Interviewer: The target is a quercetin dioxygenase-like cupin family protein from Novispirillum itersonii: MAINLISLAHTLPKEWQGHRAGSLEGTALKLFRMEGTALPEECHPDYTEIFIVLEGEMHLVVNGETETLRAGDMRHIPPSTPHSVLAGSRGVLMILDNEPA

The starting nanobody, numbered sequentially along its chain, is: QVQLQESGGGLVQTGGSLRLSCKASGRTSDIYSMAWSRQAPGKQREFVASIRWRSSRLYYSGSVKGRFTVSRDNAKETVYLQMNDLKPEDSAVYYCAADTVMIPGGVDEDDAYWGRGTQVTVSS

Folding the sequences together gives this model.
Amino acid sequence: MAINLISLAHTLPKEWQGHRAGSLEGTALKLFRMEGTALPEECHPDYTEIFIVLEGEMHLVVNGETETLRAGDMRHIPPSTPHSVLAGSRGVLMILDNEPA
Amino acid sequence: QVQLQESGGGLVQTGGSLRLSCKASGRTSDIYSMAWSRQAPGKQREFVASIRWRSSRLYYSGSVKGRFTVSRDNAKETVYLQMNDLKPEDSAVYYCAADTVMIPGGVDEDDAYWGRGTQVTVSS
Repeated sequence: MAINLISLAHTLPKEWQGHRAGSLEGTALKLFRMEGTALPEECHPDYTEIFIVLEGEMHLVVNGETETLRAGDMRHIPPSTPHSVLAGSRGVLMILDNEPA
Repeated sequence: QVQLQESGGGLVQTGGSLRLSCKASGRTSDIYSMAWSRQAPGKQREFVASIRWRSSRLYYSGSVKGRFTVSRDNAKETVYLQMNDLKPEDSAVYYCAADTVMIPGGVDEDDAYWGRGTQVTVSS
């Protein structure tokens, strides 16, 4: 059965409350809705994340530089790379990483 | 349904070290991540570090720059924050938090379970 990820994200109960929408050989697909709330800067030394904006736009800071990602845009976040999400980001974000369930 | 109790705060000189503990009880199987946040007078509470409950992955704010280490007891009910090379700007009430839903980072300020906090004071 096909799953529409954007529709699924809009059923989630709260902004930034995630859902593991699937996995492929150790890679998790995590789905979030953005409704304008910022996320604080963090750094994770052990793995890469991939951010994919499925709907709307995200104001992402990576190594102190602001980038705006729009629907269809993808950004790698390498290990040990400080990053944060600025206020005003809205839409649907998918995060790929290898965090086990 | 998760209860958190911090301990280990106190007064320490600049350059010193402290180790904070947070014991979790209740429905600890529901925990997604445990985190440390801190609040200095007149400032908003800020994220310090966290550990994912199942994966044991570690997350740090840029502000602690490798001086702090979060870890977990083998019994899996106690989380630690080892604070080294302490500076006066590290003075704050340190809070333990638990999120029971998936979040991408930080702490869900409104829906996390919070401890009462423990004071850390770094003197010059």

Designer: Every structure and binding effect discussed here is predicted by computer rather than measured.

Interviewer: The first mutation is Y59T, in the binder's CDR2. The tyrosine rests against target H44 and Y47 and hydrogen-bonds to Y47. Does the change raise binding?

Designer: It doesn't; predicted binding falls. The binder shifts, T59 sits against target P40 and E42, and binder R57 loses its hydrogen bonds to target N98. Threonine is probably too short to fill the ring's place. The starting design remains the parent.

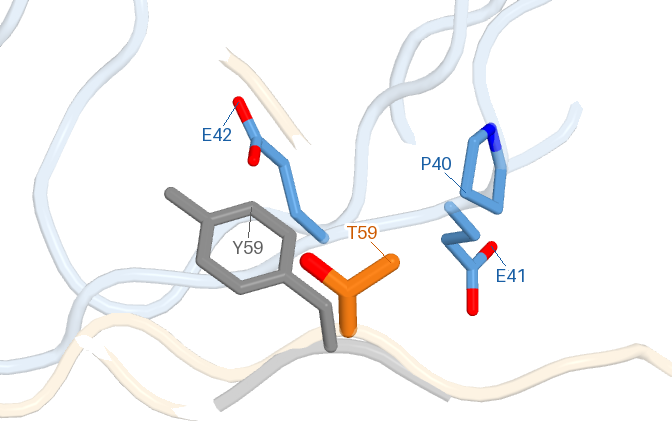
Y59T near target P40, E41 and E42, with the old binder laid onto the new pose, the old side chain gray, the new one orange and target residues blue. Each close-up shows one of several predicted models, with close polar atoms joined by dashes; the text goes by what most predictions agree on, which may be fewer bonds.

Interviewer: In CDR3, M102 pairs its backbone with target G18 and touches target K30 and F32, while G105 grazes target L39 and E42. Following M102P+G105N, how does the design compare with the parent?

Designer: It is predicted to bind far worse. P102 retains the G18 contact but loses F32, and N105 hydrogen-bonds to the backbone of target P40. Adding proline or removing glycine could strain the loop, but their effects can't be separated here.

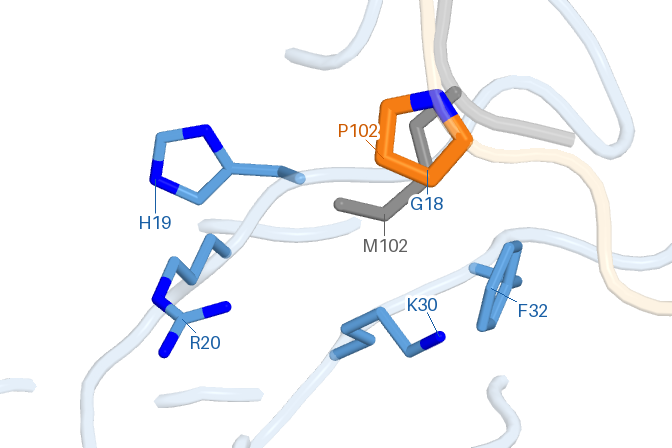
M102P beside target G18, K30 and F32.

Interviewer: D110 in CDR3 only brushes target K14. After D110N, how well does the nanobody bind?

Designer: About as well as before, by prediction. N110 has no lasting target contact. This charge seems dispensable, perhaps because binder D108 and D111 supply the salt bridges to K14. The mutation isn't kept.

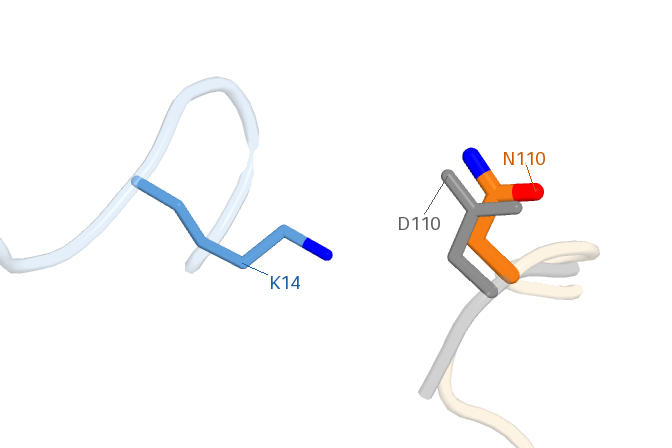
D110N and target K14.

Interviewer: R52 in CDR2 forms a salt bridge with target E99 but lies near the positive charge of target K30. Binder M102 lies against target G18, K30 and F32. Would R52H+M102L compromise the hold?

Designer: Yes, the predicted hold is much weaker. No reliable bound arrangement emerges, so new contacts can't be read. The shorter, mostly neutral histidine would probably give up the salt bridge, though either mutation could be responsible.

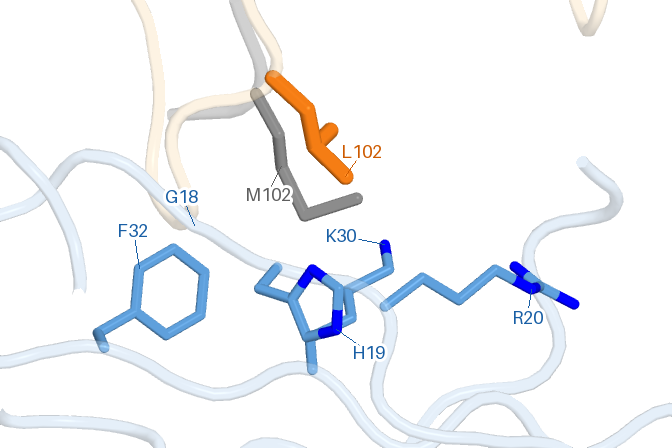
M102L laid onto the parent's pose, near target G18, K30 and F32.

Interviewer: In CDR3, G106 skims target P40 and E42, and D110 skims target K14. Explain what G106K+D110G does to binding.

Designer: It severely impairs predicted binding. The binder's placement becomes uncertain, so contacts offer no explanation. Removing one glycine and introducing another might change the shapes the loop prefers.

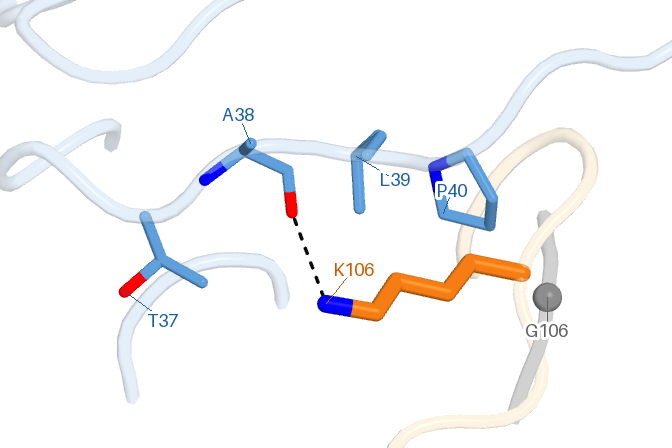
G106K near target T37, A38, L39 and P40.

Interviewer: P104 in CDR3 sits on a hydrophobic patch formed by target W16, F32 and L39. Can you tell me whether P104L improves or worsens binding?

Designer: It worsens this parent's predicted binding. L104 keeps those contacts and adds a backbone hydrogen bond to W16; unlike proline, leucine has an amide hydrogen to donate. But the binder shifts, and its R57 leaves target N98 for salt bridges with target E42 and E49. That rearrangement may outweigh the local gain.

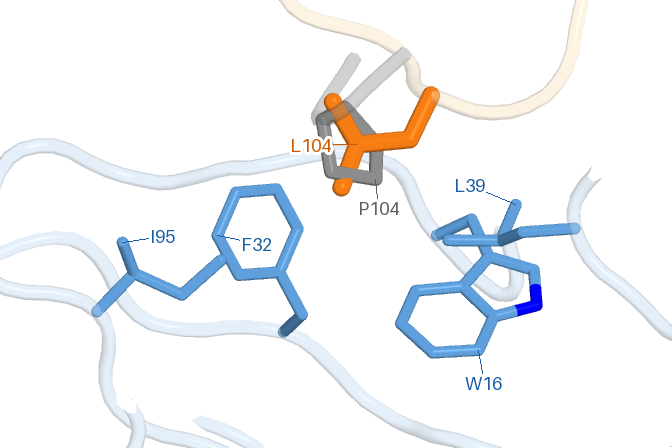
P104L among target W16, F32, L39 and I95.

Interviewer: The binder's Y32, in CDR1, makes only glancing contact with target K30 and E99. Say whether Y32V raises binding.

Designer: It doesn't; computed binding is flat. V32 makes no persistent target contact, suggesting that the ring contributes little. The parent is still the starting design.

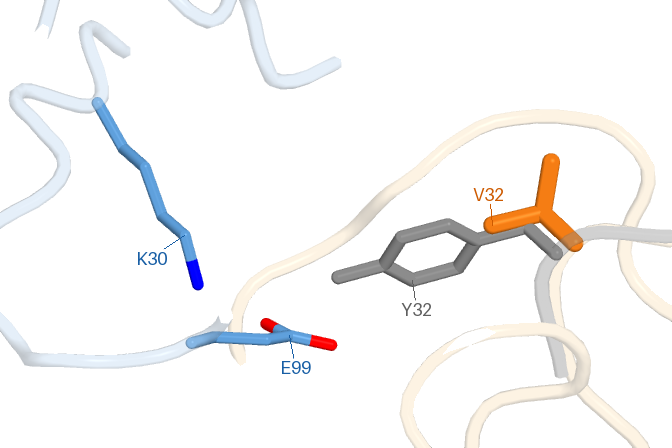
Y32V with target K30 and E99.

Interviewer: R57 in CDR2 lies along target Y47, N98 and E99, hydrogen-bonding to N98. I103 in CDR3 hardly reaches target W16 and F32. Following R57F+I103W, how does binding compare?

Designer: This design is predicted to bind better and becomes the parent. F57 gives up the hydrogen bonds but rests against target Y47, D97, N98 and E99, while W103 covers target K14, W16 and Q17. Broad aromatic faces plausibly fit both surfaces more closely, although neither mutation can take the credit alone.

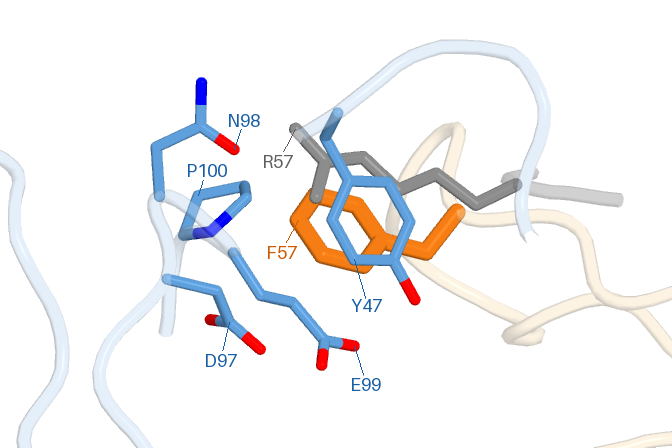
R57F beside target Y47, D97, N98, E99 and P100.

Interviewer: S55 in CDR2 hydrogen-bonds to target E99 and touches target P100. After S55D, how well does the design bind?

Designer: Less well than the new parent, in the prediction. D55 only grazes target N98, E99 and P100, and binder F57 loses target D97 and E99. Replacing a hydrogen-bond donor with a negative charge probably repels the glutamate.

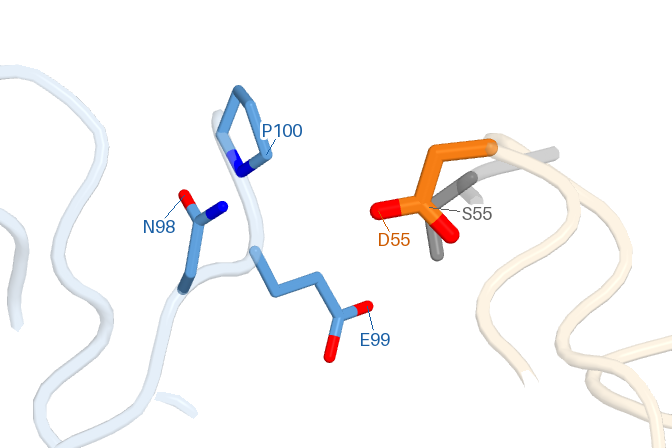
S55D near target N98, E99 and P100.

Interviewer: D108 in CDR3 makes a salt bridge with target K14. Would D108E compromise the hold?

Designer: Yes, the expected loss is large. E108 still forms the salt bridge, so the contacts don't explain it. The extra methylene might disturb the loop's geometry, but that is conjecture.

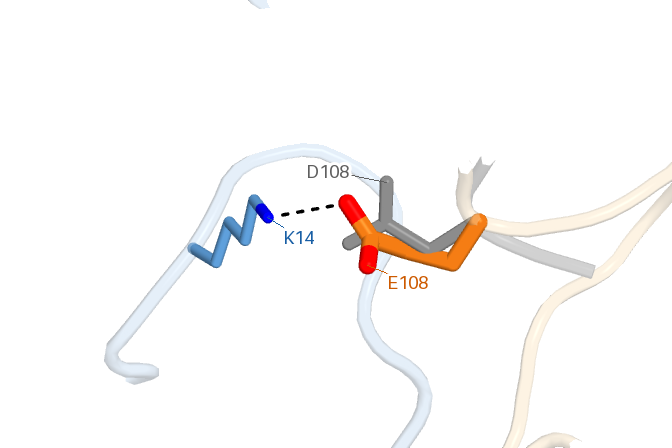
D108E and target K14.

Interviewer: The binder's W103 lies across target K14, W16 and Q17. What does W103R do to binding?

Designer: It greatly impairs modelled binding. R103 makes only faint contacts, the binder moves, and its F57 loses target D97 and N98. Arginine is long but lacks the broad, largely nonpolar ring, which probably helps seat the whole binder.

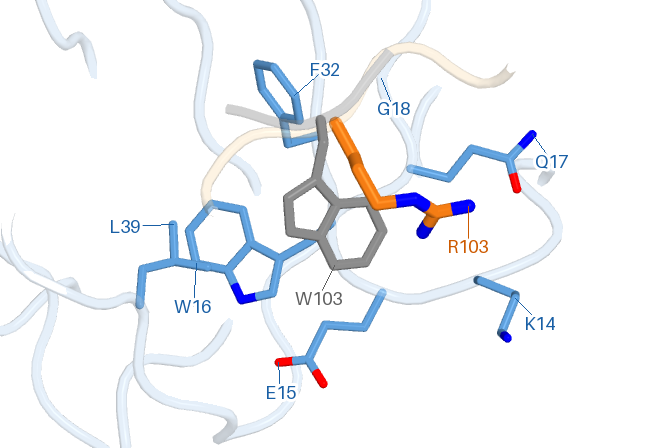
W103R with target K14, E15, W16, Q17, G18 and F32.

Interviewer: In this parent, binder Y32 just brushes target E99. Does Y32P improve or worsen binding?

Designer: It sharply worsens predicted binding, leaving no dependable pose. Since valine is tolerated here in the starting design, the likelier cause is proline distorting the CDR1 backbone, rather than the missing ring.

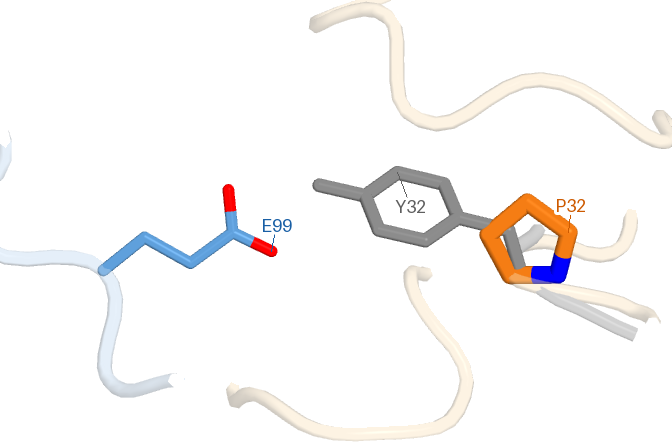
Y32P laid onto the parent's pose, near target E99.

Interviewer: Binder M102 now touches target G18 and K30, and binder P104 touches target W16, F32 and L39. Say whether M102I+P104L raises binding.

Designer: It doesn't; the pair lowers predicted binding. I102 keeps the backbone bond to G18 but trades K30 for F32. L104 bonds to the backbone of W16 and reaches target I95, while binder Y59 loses target Y47. Isoleucine branches close to the backbone and may fit less easily than methionine, though this design alone can't assign the blame.

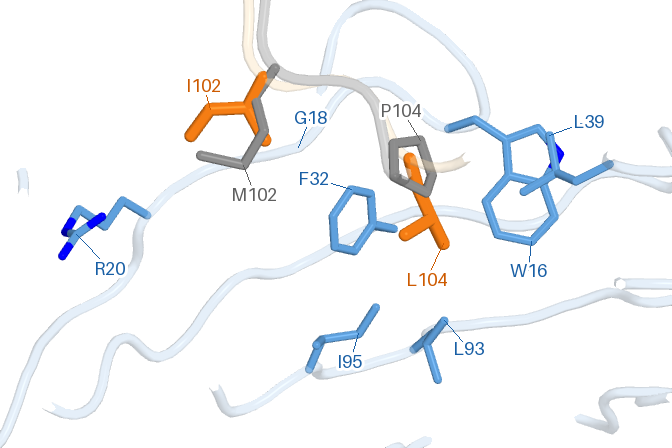
M102I+P104L among target W16, G18, F32, L39 and I95.

Interviewer: Binder G105 makes only slight contact with target E42. Following G105H, how does the design compare with the parent?

Designer: It is expected to bind worse. H105 meets target L39, P40 and E42 and hydrogen-bonds to the P40 backbone, but binder S55 loses its bond to target E99. Glycine's small size or backbone freedom may be worth more than the added contacts.

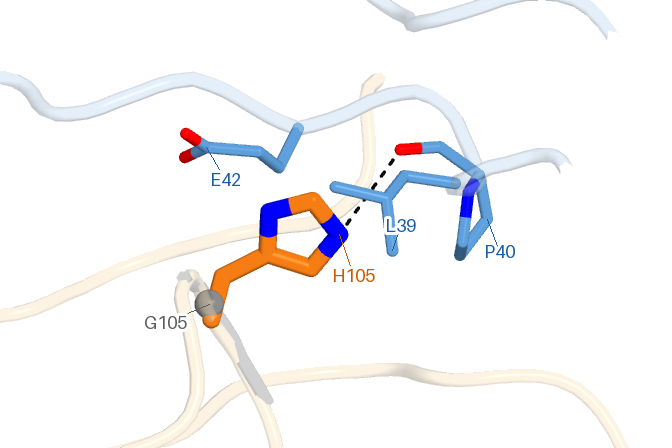
G105H beside target L39, P40 and E42.

Interviewer: Binder F57 rests on target Y47, D97, N98 and E99, and binder D108 pairs with target K14. After F57L+D108Y, how well does it bind?

Designer: Far less well, according to the prediction. L57 reaches only Y47 and E99, and Y108 scarcely meets K14. Both the reduced packing and the lost salt bridge could contribute.

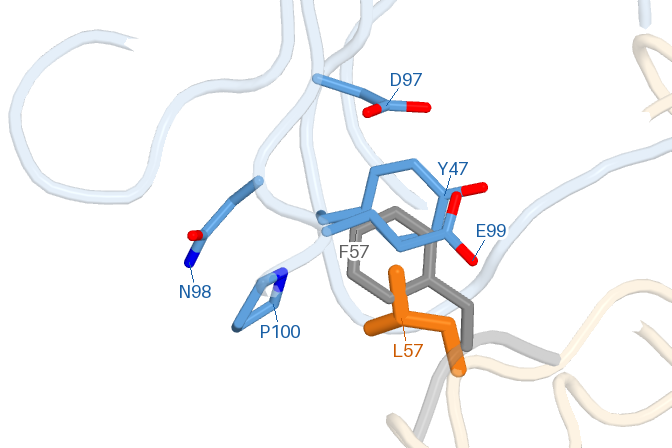
F57L near target Y47, D97, N98, E99 and P100.

Interviewer: With F57 and W103 in the parent, binder P104 still sits on target W16, F32 and L39. Would P104L alone compromise the hold?

Designer: Unlikely; the predicted hold tightens, and this design becomes the parent. L104 adds the backbone bond to W16 and extends to target I95, and this time the binder stays in place. The same mutation is unfavorable in the starting design, so R57F+I103W may steady a pose that can accommodate leucine. The comparison also points to M102I as the liability in M102I+P104L.

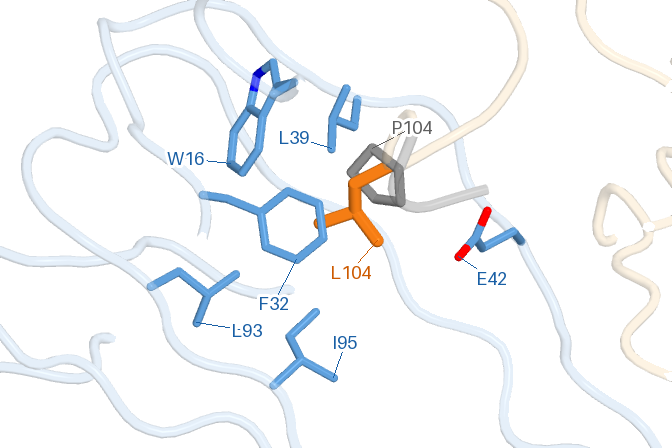
P104L among target W16, F32, L39, L93 and I95.

Interviewer: Binder F57 contacts target Y47 and D97 through E99, while binder W103 contacts target K14, W16 and Q17. Explain what F57I+W103S does.

Designer: It strongly impairs computed binding. The pose changes, I57 moves to target E42 and H44, and S103 only skims W16 and Q17. Losing both rings probably removes support on two sides of the interface, in shares that can't be separated.

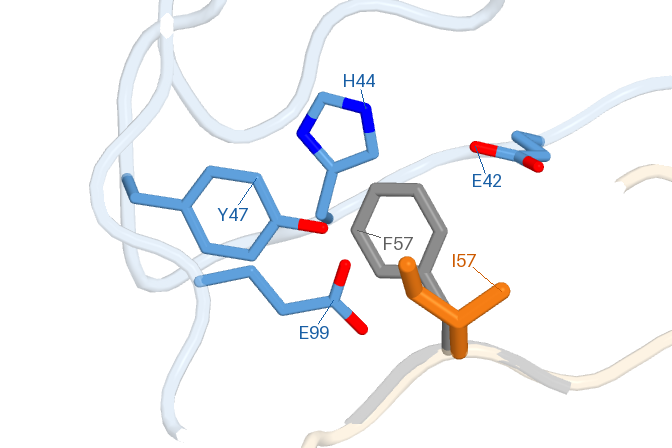
F57I with target E42, H44, Y47 and E99, the old binder laid onto the new pose.

Interviewer: Which design is best overall?

Designer: The one carrying R57F+I103W+P104L. It has a confidently modelled interface and is predicted to bind far better than the start. Its sequence is: QVQLQESGGGLVQTGGSLRLSCKASGRTSDIYSMAWSRQAPGKQREFVASIRWRSSFLYYSGSVKGRFTVSRDNAKETVYLQMNDLKPEDSAVYYCAADTVMWLGGVDEDDAYWGRGTQVTVSS

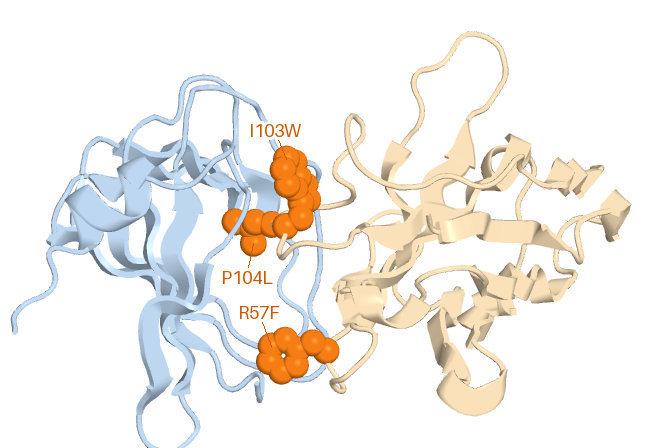
The whole final complex, with the target pale blue, the binder pale orange and the side chains changed by R57F+I103W+P104L as orange spheres.

Interviewer: What does this target want from a binder?

Designer: The predictions favor a hydrophobic CDR3 stretch whose backbone pairs with target W16 and G18. That means flexible methionine at binder position 102, a large aromatic at 103 and, with F57 and W103 present, leucine at 104 reaching target W16, F32, L39 and I95. Binder D108 and D111 pair with target K14, and at 108 even glutamate is a poor substitute.

In CDR2, they favor aromatic rings at 57, against target Y47 and D97 through E99, and at 59, against target E42 and H44. Target E99 is met by a positive charge at binder 52 and a small hydrogen-bond donor at 55. Next to that loop, binder Y60 pairs its backbone with target C43.

The predictions argue against an acid at binder 55, proline at 32, isoleucine at 102, a bulky replacement for G105, or giving up the interface rings. Peripheral changes such as Y32V and D110N look neutral. Extra contacts appear worthwhile only when the rest of the interface can accommodate them, so a mutation rejected in one parent may deserve another look in the next.